The target is a response regulator transcription factor from Actinomyces israelii, possibly just one domain of it: MGAAARGETVPGVDWAAALDADGDFVKEHLTSTEARVLACYASGATSTAVAQEMGLSPCTVNTYVSRIRDKYRAVGRPVCSRVDLFRRAVEDGLLPCVCCS

The starting antibody Fv, numbered sequentially along each chain, is: VH: EVQLQESGPSLVKPSQTLSLTCSVTGDSSTISEWSWIRKFPGNKLEYMGYIFNSGLINYHPSLKSRISITRDTSKNQYYLQLNSVTTEDTATYYCARNNLAYWGQGTSVTVSS VL: DIVLTQSPATLSVTPGDSVSLSCRASQSVEDELHWYQQKSHESPRLLIKYGSTLESGIPSRFSGSGSGTDFTLSINSVETEDFGMYFCQQSYSQSETFGGGTKLEIK

Backbone model:
Amino acid sequence: MGAAARGETVPGVDWAAALDADGDFVKEHLTSTEARVLACYASGATSTAVAQEMGLSPCTVNTYVSRIRDKYRAVGRPVCSRVDLFRRAVEDGLLPCVCCS
Amino acid sequence: EVQLQESGPSLVKPSQTLSLTCSVTGDSSTISEWSWIRKFPGNKLEYMGYIFNSGLINYHPSLKSRISITRDTSKNQYYLQLNSVTTEDTATYYCARNNLAYWGQGTSVTVSS
Amino acid sequence: DIVLTQSPATLSVTPGDSVSLSCRASQSVEDELHWYQQKSHESPRLLIKYGSTLESGIPSRFSGSGSGTDFTLSINSVETEDFGMYFCQQSYSQSETFGGGTKLEIK
């Protein structure tokens, strides 16, 4: 696998990704702020929109995203793209599965 | 820009369910987050939980068995239910937009026989 | 839960004095510590976020410092409008908590 996260770049939602959520990853590995950033950023919000909602600078939001990616990589669940982050957020219960509606 | 107003009963009997509504005016998005906080007699604050417009919910663990936070985004309303209340649930209840620091006026709730 | 201990419980000062309020966390919260003011009959108001960032619209006489476990809110030259309760809050753990508060009152 090259640098791209194959399969996870498919548009929209991947129903299969929602089935294997690690319910404890958020509680064990992410701070409350990181969980909020993940939920917002993974849903497609710009760094500027997330920053406005959370009272952060866009640079700080990007730092949080980098930390989140590092934490996923540390447990063997690497994230290369925003679609990958969306899939992880659905798996871990931070976002609803939109394809199930 | 955002305004929040809590509403609900001021008196609830023990063992009943407390139900409160937060009515919101102003713009919001799927990433907007709405929180419930309460202030006990004696000025002690407790973070109860939050909900995103997208549906993500988080509850404080001490309340997880009794609390429900829901929303109706078409009405811009956010709801708190707290089951099986006791006199220890007497407090002023606030809704807030946690990350933009907007707080409602608060509504005082007494749990008493 | 992470316990936030605020001291002193009450601080009596004359307008014009400079003061420091302490918040100590039972474990590191990194920079995820925020300060709120609540005046009588008002809702809480965010003053300082993420340890040291001044919220928009808050007077520059307020400042925050610290990281990890020890945090300070400083008010340079207290004004009569500053009297009230001050709370710290951490957003590090998923079980977010507030400190017990410091009452700033007129001497």

All structures and changes in binding described here are computed predictions, not laboratory measurements.

The first mutant combines heavy Y50Q, L56Y and L100Y with light Y92S. Heavy Tyr50 lies against target Arg36, heavy Leu56 against target Ala39 and Leu94, and heavy Leu100 has no steady contact. Light Tyr92 rests on target Thr31 and shares a backbone hydrogen bond with target Ser32. How do these changes alter recognition of the target? Predicted recognition is about the same, so the starting design stays. Heavy Gln50 and light Ser92 only graze their partners, and heavy Tyr100 still makes no steady contact. The binder shifts, bringing heavy Tyr56 against target Val26, Gly93 and Leu94, which may offset the losses.

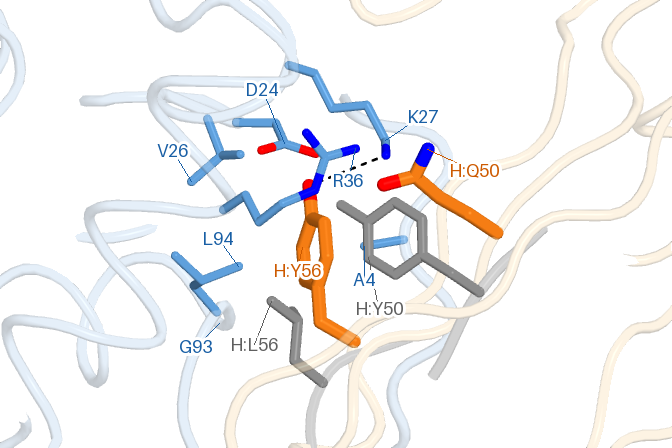
Heavy L56Y and Y50Q near target Val26, Arg36, Gly93 and Leu94, with old side chains gray, new ones orange and target residues blue. Here and below, any dashes link polar atoms that lie close in one sampled model; the description keeps to bonds found in a majority of the models.

Now take heavy S54D with light Y92Q and E96Y. Heavy Ser54 has no steady partner, light Tyr92 meets target Thr31 and Ser32, and light Glu96 hydrogen-bonds to target Ser32 and forms a salt bridge with target Arg36. Is binding left unchanged? No, predicted binding falls sharply, and the model cannot place the binder reliably. A bulky ring may fit poorly in the polar site of light Glu96, but any of the changes could be responsible.

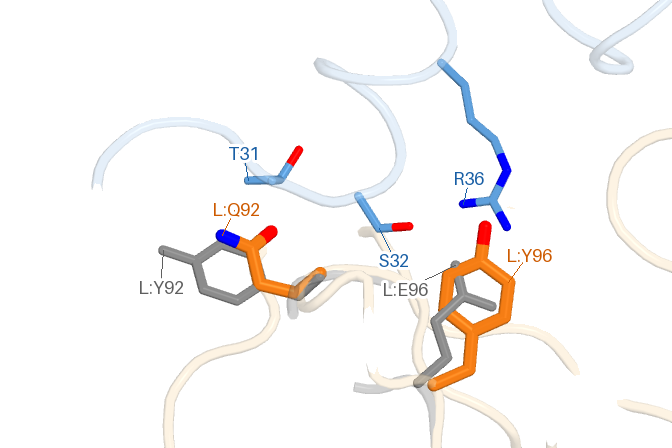
Light Y92Q and E96Y, laid onto the earlier design's pose, with target Thr31, Ser32 and Arg36.

Heavy Ile31, in CDR-H1, nestles among target Cys40, Ala45, Ala49, Val50 and Glu53. In CDR-H2, heavy Phe52 covers target Arg36 and Cys40, and heavy Leu56 meets target Ala39 and Leu94. Would a mutant with heavy I31L, F52R and L56R improve our hit? No, it is predicted to be a lateral move. Heavy Leu31 keeps only target Cys40, heavy Arg52 brushes target Arg36, and heavy Arg56 lies against target Gly93 and Leu94. New polar contacts elsewhere, including a salt bridge from light Asp31 to target Arg67, may compensate for the lost packing.

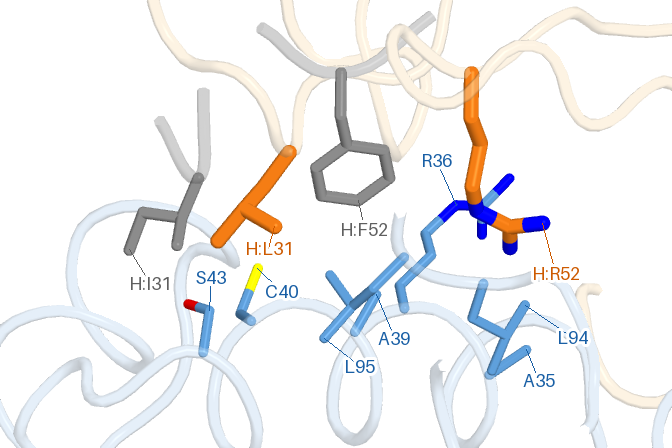
Heavy I31L and F52R with target Arg36, Ala39 and Cys40.

Consider heavy Y50P, N99D and L100I with light K49R. Heavy Tyr50 lies against target Arg36, heavy Asn99 grazes it, and heavy Leu100 has no steady contact. Light Lys49, in the framework, hydrogen-bonds to the backbone of target Gly55. What happens to recognition? It is predicted to worsen, with no dependable pose to inspect. Proline lacks a backbone NH and could disturb the strand carrying heavy position 50, though this mutant cannot separate the causes.

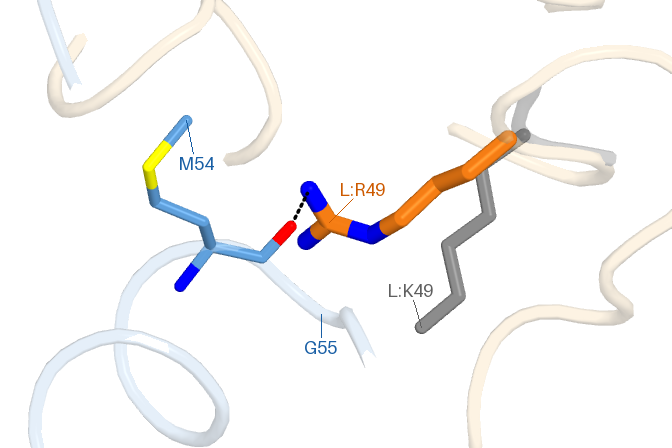
Light K49R beside target Met54 and Gly55.

Light E32A, Y92T and E96Q all face one part of the target. Light Glu32 hydrogen-bonds to target Thr31, Thr33 and Tyr64, light Tyr92 meets target Thr31 and Ser32, and light Glu96 engages target Ser32 and Arg36. Do these changes leave binding as it was? Yes, predicted binding is roughly unchanged. Light Ala32 and Thr92 make only glancing contacts, while light Gln96 keeps the hydrogen bond to target Ser32 without the salt bridge. The binder shifts and light Glu30 pairs with target Arg67, perhaps making up the difference.

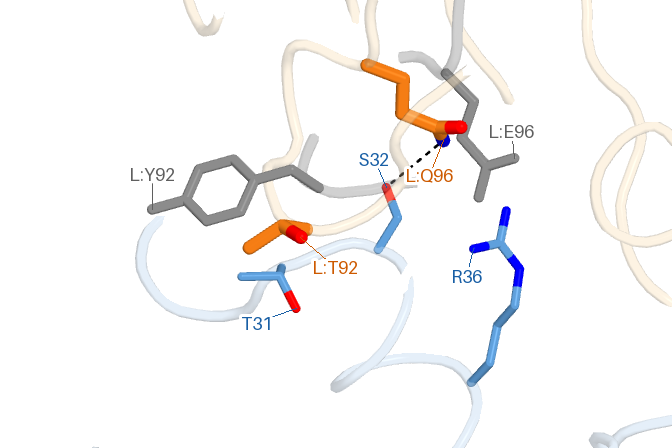
Light E96Q and Y92T with target Thr31, Ser32 and Arg36.

Heavy Y50I, on its own, replaces the ring that lies against target Arg36. Would this mutant improve on the best design so far, still the starting one? No, it is a predicted setback, and the binder's placement becomes uncertain. Tyrosine offers arginine a flat face that branched isoleucine cannot. Glutamine was tolerated here alongside other changes and a shifted pose, so the ring seems helpful without being indispensable.

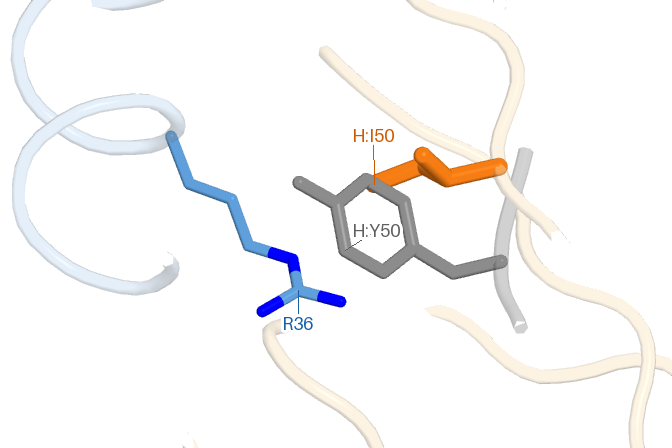
Heavy Y50I beside target Arg36.

Another mutant joins heavy S32A, E33L and N98S with light E96D. Heavy Ser32 grazes target Glu53, and heavy Asn98 has no steady contact. Heavy Glu33 and light Glu96 each form a salt bridge with target Arg36, and light Glu96 also hydrogen-bonds to target Ser32. How is recognition affected? It is predicted to improve, and all four changes are carried forward. Heavy Leu33 gives up the salt bridge, but its backbone hydrogen-bonds to target Glu53, which heavy Ala32 and Ser98 lightly touch. Light Asp96 keeps both polar links, and light Tyr50 gains a hydrogen bond to the backbone of target Met54. One acid may be enough for target Arg36, and removing the other may ease the approach to acidic target Glu53, but no single change can be credited.

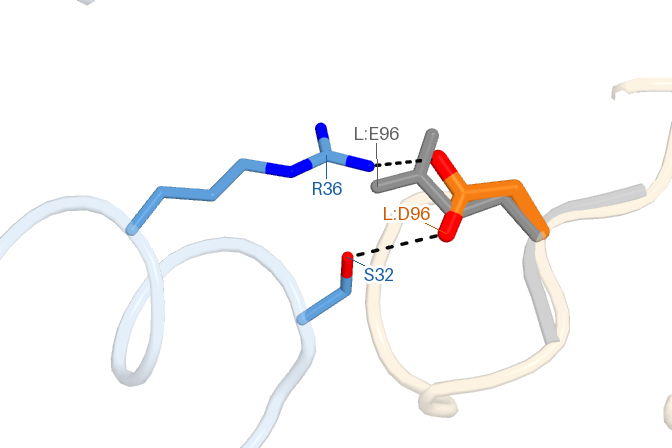
Light E96D with target Ser32 and Arg36, the old binder laid onto the new pose.

Heavy S54F puts a large ring in CDR-H2, where the serine has no steady contact. Does it leave binding unchanged? No, predicted binding rises, and this becomes the best design so far. Heavy Phe54 settles against target Ala39 and Leu95. Nearby, heavy Leu56 reaches target Trp15, and heavy Ile57 forms a backbone hydrogen bond with target Ala17. The ring probably covers a nonpolar patch that serine left unused, helping its neighbours engage the target's N-terminal loop.

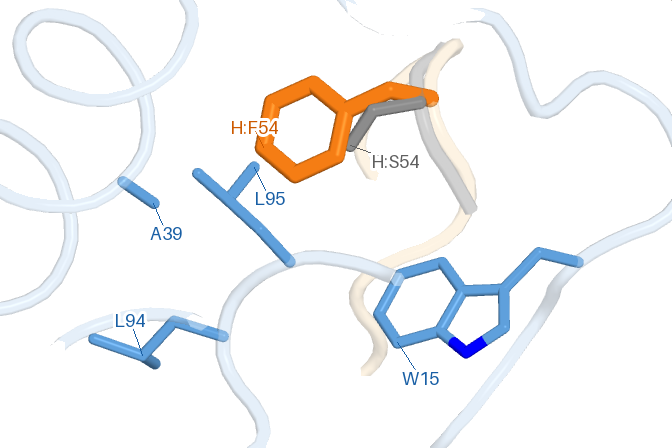
Heavy S54F with target Trp15, Ala39, Leu94 and Leu95.

Now try heavy F54M, Y59R and S98V with light K49P. Heavy Phe54 rests on target Ala39 and Leu95, heavy Tyr59 on target Ala18, and light Lys49 on target Gly55, while heavy Ser98 now hydrogen-bonds to target Glu53. Would this be a better hit? No, the predicted setback is large. Heavy Met54 and light Pro49 make only faint contacts, and heavy Val98 touches target Glu53 without a hydrogen bond. Heavy Arg59 gains a salt bridge with target Asp20, but that apparently cannot repay the combined losses.

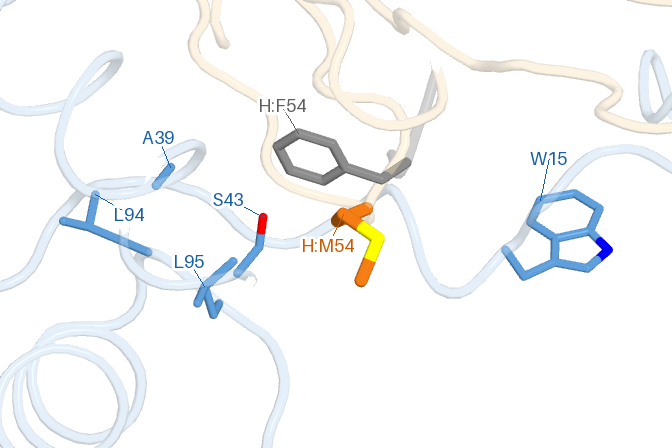
Heavy F54M with target Ala39, Ser43 and Leu95.

Heavy L56Y returns by itself, in a design where the leucine sits among target Trp15, Leu19 and Leu94. How does it alter recognition? Predicted recognition worsens, so the leucine stays. Heavy Tyr56 lies against target Gly93 and Leu94 instead, and heavy Ile57 loses its backbone bond to target Ala17. Tyrosine and arginine were tolerated here in earlier combinations, so leucine probably matters more once the target's N-terminal loop rests against it.

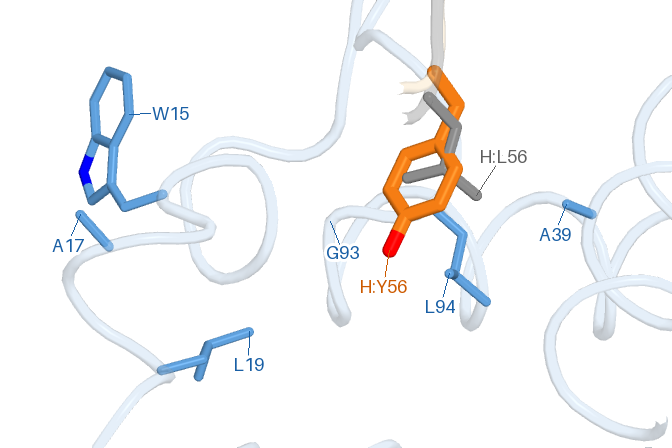
Heavy L56Y with target Trp15, Ala17, Leu19, Gly93 and Leu94.

Take heavy A32H and G55M with light Y50H and Q94Y. Heavy Ala32 grazes target Glu53, and heavy Gly55 shares a backbone hydrogen bond with target Ala17. Light Tyr50 contacts target Thr33, Met54 and Leu56, and light Gln94 hydrogen-bonds to the backbone of target Val26, Leu30 and Thr31. Does binding stay the same? No, it is predicted to drop steeply. Heavy His32 gains a hydrogen bond to target Glu53, but heavy Met55 loses the backbone link and light His50 keeps only target Leu56. Light Tyr94 trades the glutamine's bonds for ones to target Ala21 and Ser32. The binder shifts and heavy Ile31 loses target Cys40, Ala45 and Ala49, so the harm is probably spread across the interface.

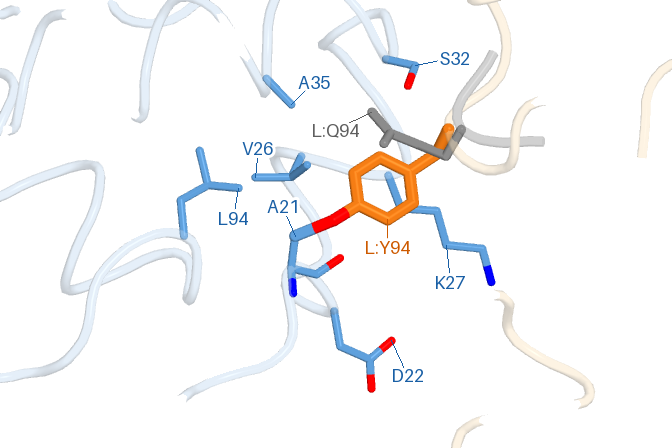
Light Q94Y with target Ala21, Val26 and Ser32.

Another mutant combines heavy L56Y and A101M with light S91T. Heavy Leu56 sits among target Trp15, Leu19 and Leu94, heavy Ala101 has no steady contact, and light Ser91 hydrogen-bonds with target Ser32 and Thr33. Would it improve on the best design so far? No, the prediction is a setback. Heavy Met101 reaches target Gly55 and light Thr91 keeps the serine's bonds, but the pose shifts and contacts with the target's N-terminal loop are lost again. Heavy L56Y did the same alone, making it the likely cause.

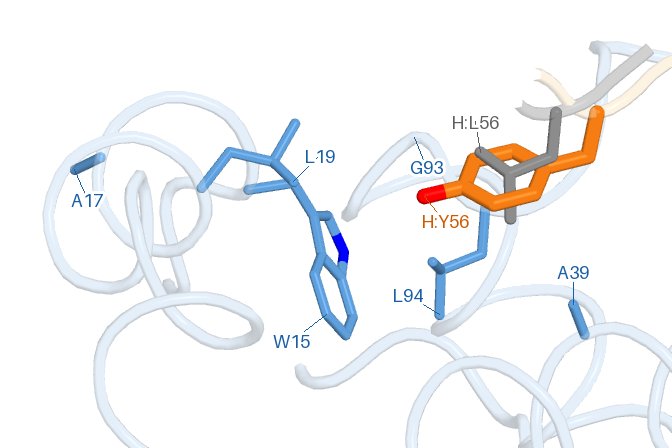
Heavy L56Y with target Trp15, Leu19, Gly93 and Leu94.

Light S91T alone adds a methyl group to a CDR-L3 residue that bonds to the backbone of target Ser32 and Thr33 and makes a further hydrogen bond to the latter. What does it do to recognition? Predicted recognition is essentially unchanged, and the change is not kept. Threonine preserves the same bonds, presumably because it retains the hydroxyl and its methyl fits.

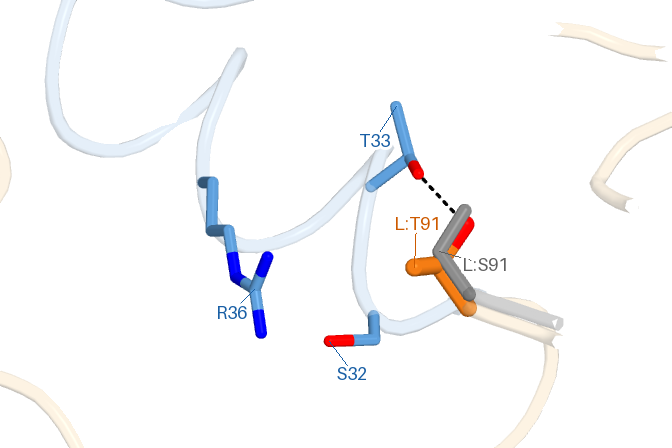
Light S91T with target Ser32, Thr33 and Arg36.

Consider heavy Y50D, F52L and F54H with light S91I. Heavy Tyr50 lies against target Arg36, heavy Phe52 against target Arg36, Cys40 and Met54, and heavy Phe54 against target Ala39 and Leu95. Light Ser91 bonds with target Ser32 and Thr33. Is binding unaffected? No, predicted binding falls a long way. Heavy Asp50 forms a salt bridge with target Arg36, but heavy Leu52 keeps only target Cys40, and heavy His54 and light Ile91 scarcely reach the target. A new charge pair seems a poor exchange for so much packing and hydrogen bonding.

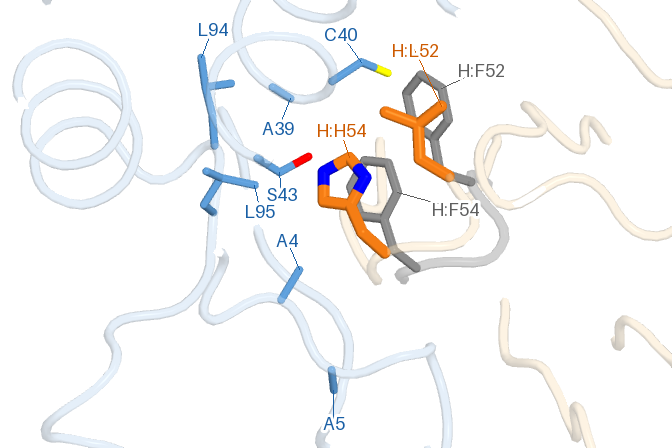
Heavy F54H and F52L with target Ala39, Cys40, Ser43 and Leu95.

Now combine heavy N99Q with light V29I and S91T. Heavy Asn99, in CDR-H3, hydrogen-bonds to target Arg36, light Val29 has no steady contact, and light Ser91 bonds with target Ser32 and Thr33. Would this mutant improve our hit? Yes, it is a predicted improvement, and all three changes are kept. The longer heavy Gln99 hydrogen-bonds to both target Thr33 and Arg36 and lies against target Met54. Light Thr91 keeps its bonds, and light Ile29 has no steady contact either. Since light S91T was neutral alone, the glutamine is the likeliest contributor, though it was never tested separately.

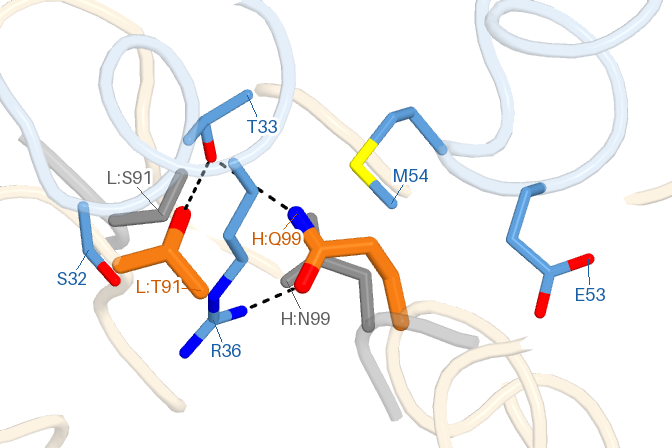
Light S91T and heavy N99Q with target Ser32, Thr33, Arg36 and Met54.

That mutant is the best overall, with a confidently modelled interface and predicted binding far better than at the start. It carries heavy S32A, E33L, S54F, N98S and N99Q and light V29I, S91T and E96D: VH: EVQLQESGPSLVKPSQTLSLTCSVTGDSSTIALWSWIRKFPGNKLEYMGYIFNFGLINYHPSLKSRISITRDTSKNQYYLQLNSVTTEDTATYYCARSQLAYWGQGTSVTVSS VL: DIVLTQSPATLSVTPGDSVSLSCRASQSIEDELHWYQQKSHESPRLLIKYGSTLESGIPSRFSGSGSGTDFTLSINSVETEDFGMYFCQQTYSQSDTFGGGTKLEIK

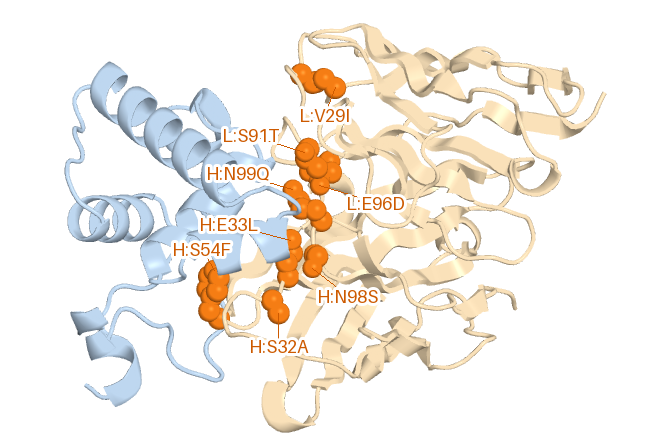
The final complex, with the target pale blue, the binder pale orange and side chains that differ from the start as orange spheres.

Against this target, the predictions favor nonpolar packing beside a polar centre. Phenylalanine at heavy 54 and leucine at heavy 56 cover the patch formed by target Trp15, Ala39, Leu94 and Leu95, with the clearest support from single changes. Heavy Gly55 and Ile57 hold the target's N-terminal loop through backbone bonds, and heavy Ile31 sits by target Cys40 and Val50. Target Arg36 is best served by rings at heavy 50 and 52, a glutamine at heavy 99 and an acid at light 96, although several of these can be traded in combination. Target Glu53 pairs with heavy Arg97, heavy Ser98 and the backbone of heavy Leu33. Target Thr31 to Thr33 suit hydrogen-bonding partners such as light Glu32, light Gln94 and serine or threonine at light 91.

The predictions argue against isoleucine at heavy 50, and against tyrosine at heavy 56 once the N-terminal loop is engaged. Less directly, they discourage prolines at heavy 50 and light 49, bulky rings at light 94 and 96, and giving up close packing for an extra salt bridge.